# A nanobody against a Mor transcription activator family protein

Our target is a Mor transcription activator family protein from Nevskia.

Target sequence: MNAAPATFPIDERLLPPVTRRIVGAIGVAPTIRLLKARGGTRLWVPKQSARSEVLIDILGRDLAEQLVKAFADDVVISLPKADKLLAQVRDAAIRLEHATGDSMAVLALRYDLTERHVLNIVQSSVRPVWRAPDRDLFGDVA

Starting nanobody, numbered sequentially along the chain: QVQLQESGGGLVQPGGSLRLSCAASGTTSRLLFLGWYRQAPGKERELVASIIVQLLISYAESVEGRFTISRDNVKNTLYLQMNSLKPEDTAMYYCRDELDGSWGQGTQVTVSS

In silico complex, binder last:
Amino acid sequence: MNAAPATFPIDERLLPPVTRRIVGAIGVAPTIRLLKARGGTRLWVPKQSARSEVLIDILGRDLAEQLVKAFADDVVISLPKADKLLAQVRDAAIRLEHATGDSMAVLALRYDLTERHVLNIVQSSVRPVWRAPDRDLFGDVA
Amino acid sequence: QVQLQESGGGLVQPGGSLRLSCAASGTTSRLLFLGWYRQAPGKERELVASIIVQLLISYAESVEGRFTISRDNVKNTLYLQMNSLKPEDTAMYYCRDELDGSWGQGTQVTVSS
């Protein structure tokens, strides 16, 4: 079964290139943890992941290994700040919460934004990361 | 900034269930990225489950299939439903707002026959 209907709607093409590589290697949640911890700084890439106390502390052993493998040809990573990724997370949350019934005013107060900004977010289309399985298209209009 | 308060811990037999709650208050948290951690005696604190919004969910391998993280936006509350509990799940459980780094004070879960 290949359906992935409930993936988080992140447009990776709007992320800084380094952020996109990190997301591709370890996923969105671990990338946020890393960038909140070390964003805006330089991270030295160890040749052997098991020896990186910083990465293991932030990501755990398995994800630290995956990150080091993905950046094996790099000596240092200049880590971007998390702001562009977090803006997309915030906007996805706002769209979901509006779709489930929360008002513009409630959302503006919850997210410390203006109602106009919330309106702009909920009226914008964002391509969903998920889609219907291909078999649905073949056997149905879906 | 955000104030987090866990509840729902207790003593339970192996195979039993508990539901932990984490109530959030304060105006600086958007509760976008929340996690449950645990710390057993003599061990490091470890991530158990995390949730971004209501859809991007991850679990530690040791709890996958047994624990379920969820969030109630109306009550501003994070939950951890823990089923098929094992003695190895005995720990102090903490919720965390991953964006501002705030921790709750913890709730004890003890799984013992």

The structures and outcomes we discuss are computed rather than measured, so real binding may differ.

## Leu34 to Met, Leu55 to Ile and Ser58 to Glu

We begin with three mutations together: Leu34 to Met in the nanobody's CDR1, and Leu55 to Ile and Ser58 to Glu in CDR2. None of the original residues holds a lasting contact with the target.

The mutant scores above the starting design, and we keep all three. Ile55 now rests against the target's Phe8, Glu58 grazes its Ala29 and Pro30, and Met34 stays out of contact. The new hydrophobic contact may help, but we cannot divide the credit.

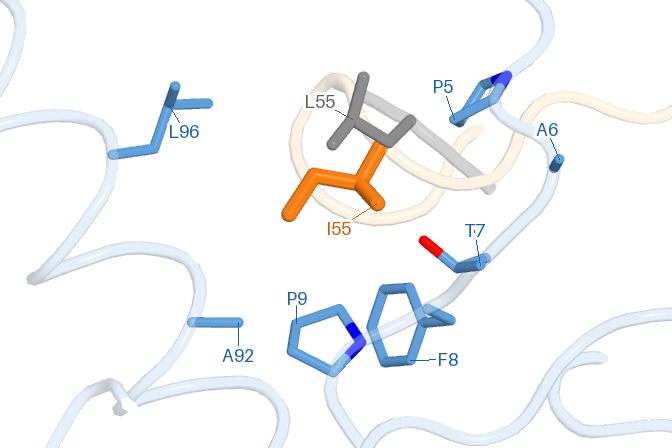
Leu55 to Ile near the target's Phe8 and Pro9, with the old side chain gray, the new one orange and target residues blue. The close-ups each come from a single predicted structure, whose polar contacts are dashed; the description keeps to bonds found in a majority of the models.

## Leu99 to Lys

In CDR3, we change Leu99 to Lys. The leucine lies against the target's Leu86, and its backbone hydrogen-bonds to the target's Lys36.

Predicted affinity is far lower, so leucine stays. Lysine holds neither contact, and the nanobody moves on the target. We have probably traded a good hydrophobic fit for a positive charge beside another positive charge.

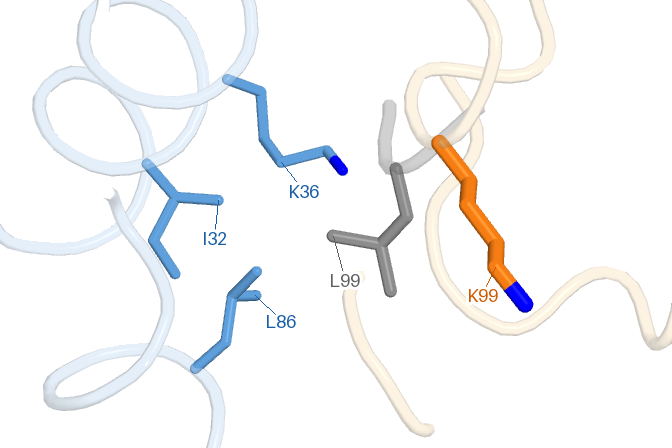
Leu99 to Lys, with the target's Ile32, Lys36 and Leu86.

## Phe33 to Lys

Now we replace Phe33 in CDR1 with Lys. Its ring sits against Ala29, Ile32 and Arg33 on a target helix.

This mutant scores far below the best design so far and is dropped. No reliable binding arrangement emerges, so we cannot read new contacts. Plausibly, a flexible, charged chain is a poor substitute for a ring covering nonpolar surface beside an arginine.

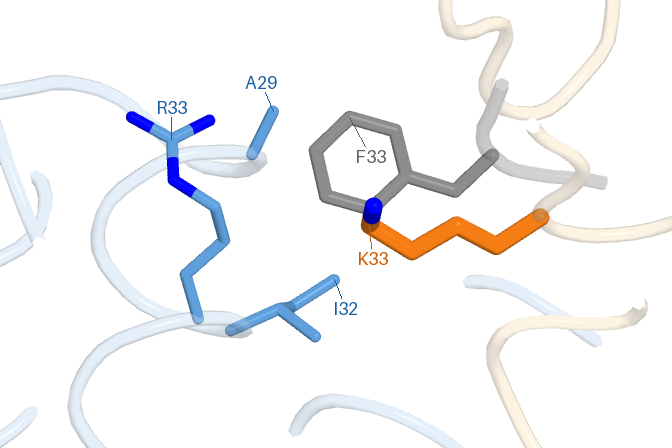
Position 33 for the Phe33 to Lys mutation, with the target's Ala29, Ile32 and Arg33.

## Phe33 to Leu

What about Phe33 to Leu, a nonpolar replacement facing those same three target residues?

The mutation is predicted to diminish binding, and we keep phenylalanine. Leucine reaches only the target's Ile32, and the salt bridge from the nanobody's Glu98 to the target's Arg33 disappears. Hydrophobicity alone seems insufficient here; the breadth of the ring probably matters.

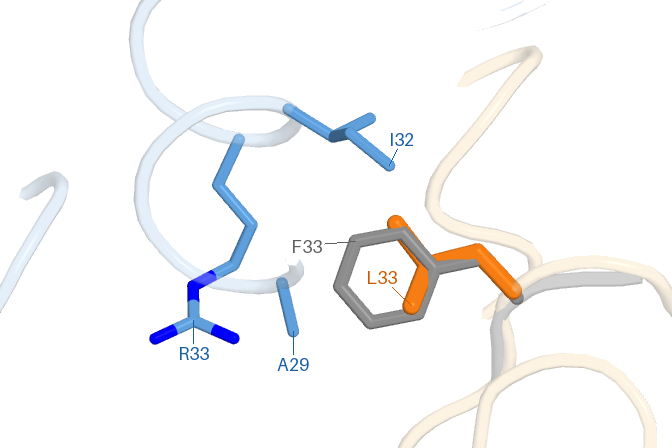
Phe33 to Leu, facing the target's Ala29, Ile32 and Arg33.

## Gly101 to Arg

Back in CDR3, we mutate Gly101 to Arg. Glycine has no side chain and no persistent contact with the target.

Predicted affinity is higher, and Arg101 joins the best design so far. It lies along the target's Lys36 and Ala37. Since lysine is also positive, the likely benefit is the extra surface covered by arginine's long side chain.

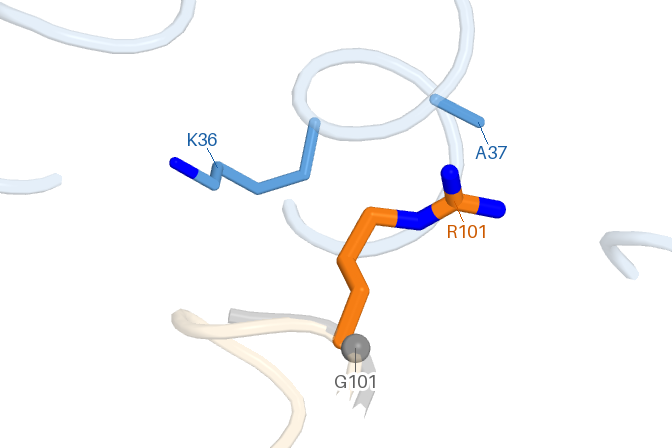
Gly101 to Arg, beside the target's Lys36 and Ala37.

## Leu56 to Ile, Glu98 to Asp and Arg101 to Asn

Here we combine Leu56 to Ile in CDR2 with Glu98 to Asp and Arg101 to Asn in CDR3. The outgoing residues touch the target's Phe8, Arg33, and Lys36 and Ala37, respectively.

Together they are predicted to diminish binding sharply, and none is kept. The nanobody repositions, with Ile56 meeting the target's Pro9 and Val28. Asp98 makes a salt bridge to the target's Arg33, but Asn101 loses contact and Leu99 loses its backbone hydrogen bond. A looser CDR3 may be responsible, though no single mutation can be blamed.

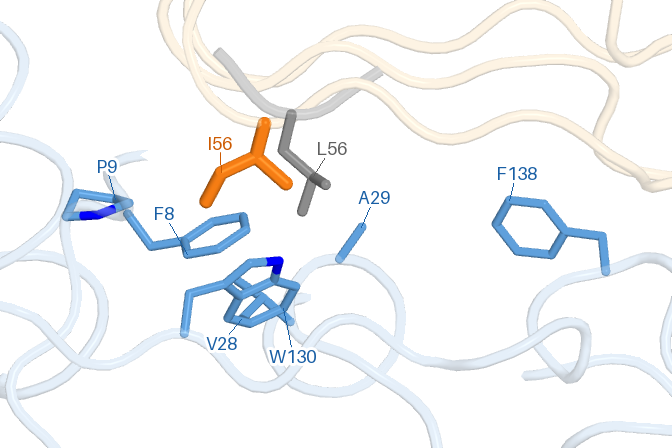
Leu56 to Ile, with target residues including Phe8, Pro9 and Val28.

## Leu99 to Tyr

We return to the nanobody's Leu99, with its contacts to the target's Leu86 and Lys36, and try Tyr.

The mutant scores far below the best design so far, and we discard it. Tyrosine leans on Lys36, but the hydrogen bond and the Leu86 contact are gone, and the nanobody is displaced. Tyrosine is uncharged, so this position seems sensitive to shape as well.

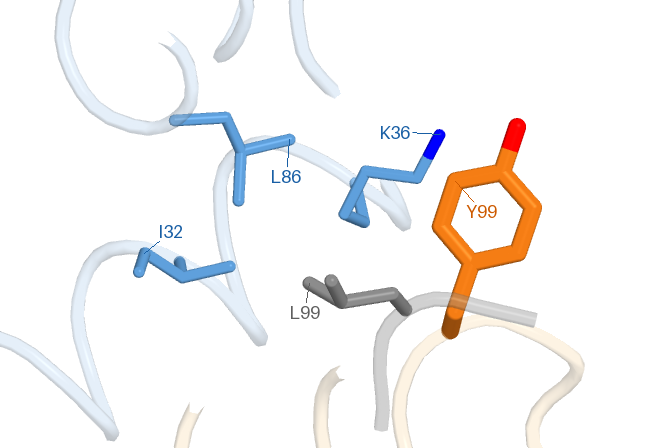
Leu99 to Tyr, with the target's Ile32, Lys36 and Leu86.

## Gln54 to Tyr

Next is Gln54 to Tyr in CDR2, where the glutamine only brushes the target's Leu96.

Predicted affinity is much lower, so glutamine remains. Tyrosine finds no lasting partner on the target. The contacts do not explain a loss this large.

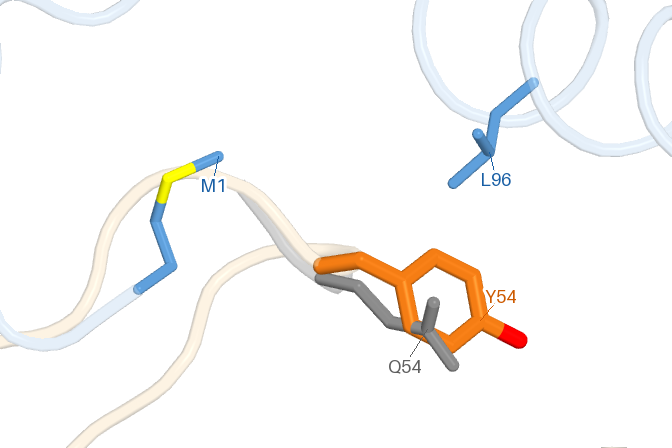
Gln54 to Tyr, with the target's Met1 and Leu96.

## Ile55 to Val

One residue along, we change Ile55 to Val. In the best design so far, this isoleucine touches Phe8 and Pro9 in a target loop.

Valine scores below isoleucine and is set aside. One carbon shorter, it keeps Phe8 but misses Pro9, which suggests that the extra reach is useful.

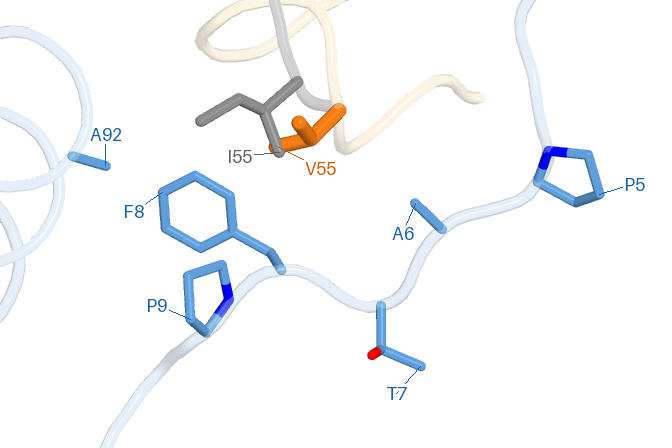
Ile55 to Val, beside the target loop from Pro5 to Pro9.

## Leu56 to Tyr

The nanobody's Leu56 also rests on the target's Phe8, and we mutate it to Tyr.

This is predicted to diminish binding, so we retain leucine. Tyrosine keeps Phe8 and adds the target's Ala6 and Ala29. Touching more residues does not guarantee a better fit, and the contacts leave this loss unexplained.

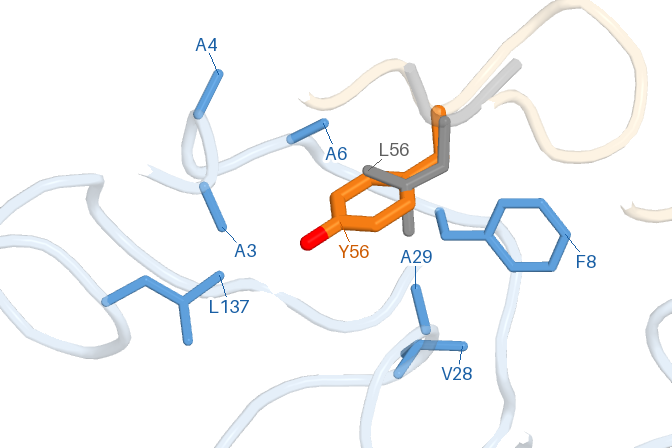
Leu56 to Tyr, with target residues including Ala6, Phe8 and Ala29.

## Arg30 to Val, Leu32 to Tyr and Ser50 to Tyr

This mutant carries Arg30 to Val and Leu32 to Tyr in CDR1, plus Ser50 to Tyr in CDR2. Arg30 lies against the target's Arg110 and Tyr111. Leu32 skims its Arg90, Ala93 and Tyr111, and Ser50 its Arg33.

Predicted affinity is lower, and we leave all three behind. Val30 retains only the target's Tyr111, Tyr32 holds no contact, and Tyr50 meets the target's Ala29. The nanobody settles differently, pulling its Ile52 off the target's Val89. Added bulk may be the cause, but the effects are entangled.

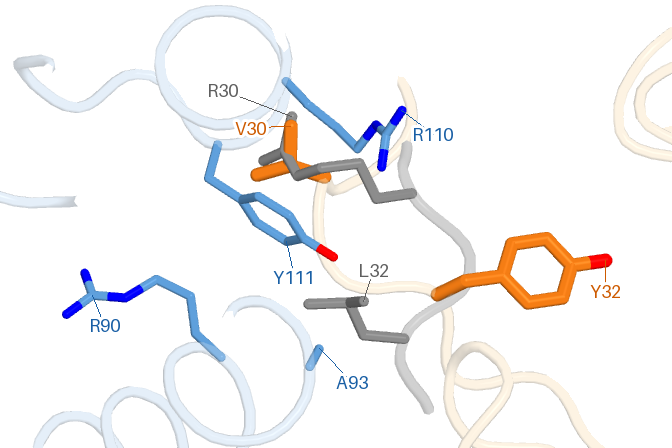
Arg30 to Val and Leu32 to Tyr, with the target's Arg90, Ala93, Arg110 and Tyr111.

## Phe33 to Ile, Ser50 to Gly and Leu56 to Tyr

Now we combine Phe33 to Ile, Ser50 to Gly and Leu56 to Tyr. On the target, the phenylalanine covers Ala29, Ile32 and Arg33, the serine lightly touches Arg33, and the leucine meets Phe8.

The combination scores far below the best design so far and goes no further. The nanobody reorients, and all three new residues approach Phe138 near the target's C-terminus. Meanwhile, its Ile52 leaves the target's Ala29 and Val89. The new contacts apparently cannot replace those on the helices.

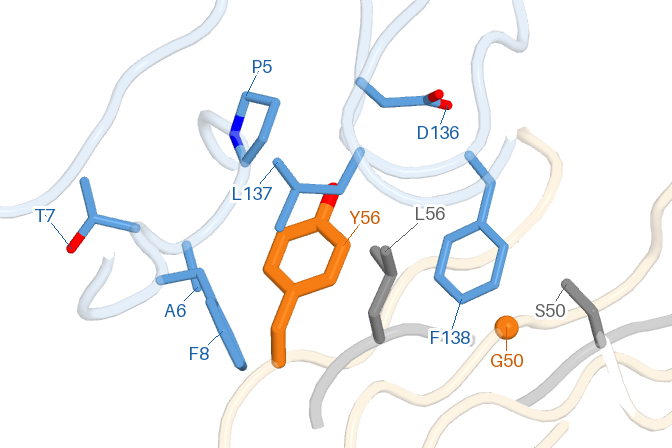
Leu56 to Tyr and Ser50 to Gly, with target residues including Ala6, Phe8, Leu137 and Phe138.

## Val53 to Tyr

In CDR2, we change Val53 to Tyr. The valine sits against Ala93 on a target helix.

Predicted affinity is lower, so valine stays. Tyrosine reaches the target's Leu86, Val89, Arg90 and Tyr111, but the nanobody moves, and its Ile52 loses the target's Phe8 and Val89. The ring probably makes room for itself at its neighbor's expense.

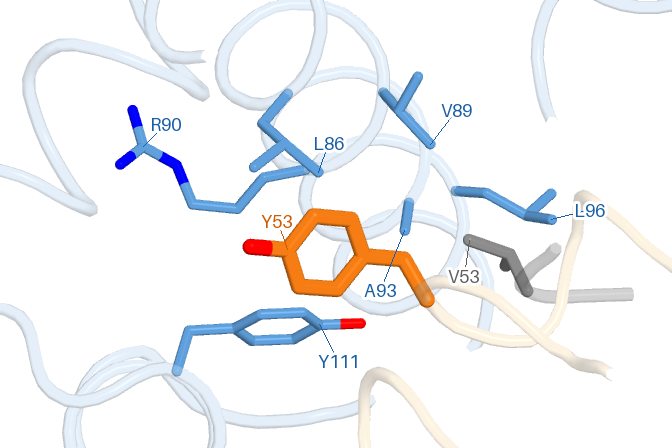
Val53 to Tyr, with target residues including Leu86, Val89, Arg90, Ala93 and Tyr111.

## Leu99 to Arg

We try Leu99 to Arg, where the nanobody's leucine touches the target's Leu86 and hydrogen-bonds through its backbone to Lys36.

The mutation is predicted to diminish binding greatly and is dropped. Arginine merely grazes Lys36, and the nanobody slides. Like lysine and tyrosine, it gives up both original interactions, suggesting that leucine's compact, nonpolar shape holds CDR3 in place.

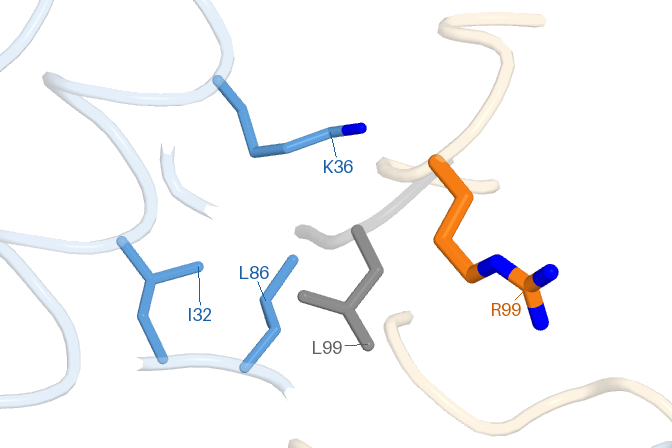
Leu99 to Arg, with the target's Ile32, Lys36 and Leu86.

## Leu56 to Phe

Consider Leu56 to Phe, again at the nanobody position resting on the target's Phe8.

This mutant scores below the best design so far, and leucine remains. Phenylalanine touches the target's Phe8 and Val28, so lost contacts are not the explanation. Tyrosine also falls short here, hinting that a rigid ring fits less well than leucine.

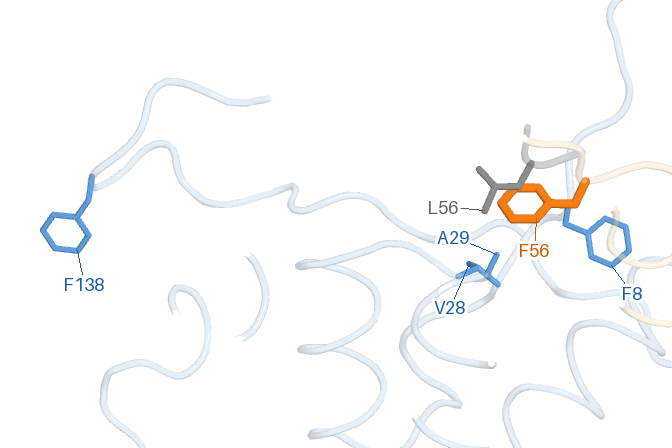
Leu56 to Phe, with the target's Phe8, Val28, Ala29 and Phe138.

## Ile52 to Leu

We mutate Ile52 to Leu in CDR2. The isoleucine spans the target's Phe8, Ala29 and Val89.

The mutation is predicted to boost binding, and we keep it. Leucine retains Phe8 and Val89 and exchanges Ala29 for the target's Ile32, while the nanobody's Leu32 gains contact with the target's Ala93. Size is unchanged, so branching farther from the backbone probably suits this hydrophobic patch better.

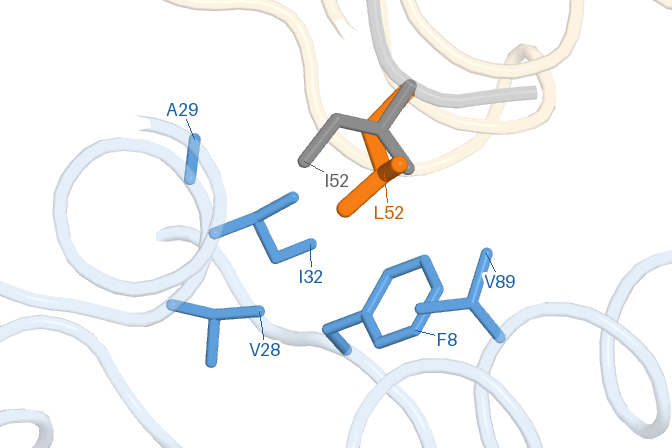
Ile52 to Leu, among the target's Phe8, Val28, Ala29, Ile32 and Val89.

## What this target wants from a binder

Our best design overall carries Leu34 to Met, Ile52 to Leu, Leu55 to Ile, Ser58 to Glu and Gly101 to Arg. It scores far above the starting design, and its interface is predicted with confidence.

Final nanobody: QVQLQESGGGLVQPGGSLRLSCAASGTTSRLLFMGWYRQAPGKERELVASILVQILIEYAESVEGRFTISRDNVKNTLYLQMNSLKPEDTAMYYCRDELDRSWGQGTQVTVSS

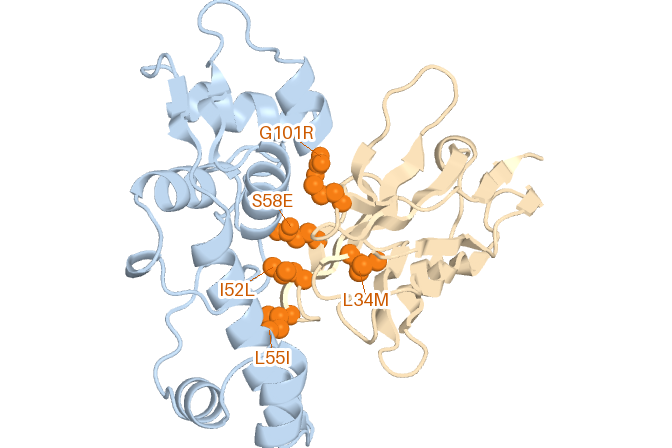
The final complex, with the target pale blue, the nanobody pale orange and side chains that differ from the start as orange spheres.

The predictions favor medium-sized aliphatic side chains in CDR2. Leu52 bridges the target's Phe8, Ile32 and Val89, while Val53, Ile55 and Leu56 also gather around Phe8.

Along the target helix from Ala29 to Ala37, they favor the nanobody's Phe33 as a broad ring, Leu99 as a compact anchor that also reaches the target's Leu86, and Arg101 for its length. The target's Arg33 has polar partners: hydrogen bonds with the nanobody's Ser50 and framework Tyr37, and a salt bridge with Glu98.

The predictions argue against positive charge at nanobody positions 33 and 99, shrinking 33 or 55, and the aromatic replacements tried at 53, 54, 56 and 99. Above all, they favor refining the fit while leaving these anchors in place, since every mutant seen to reposition the nanobody scores below the design it comes from.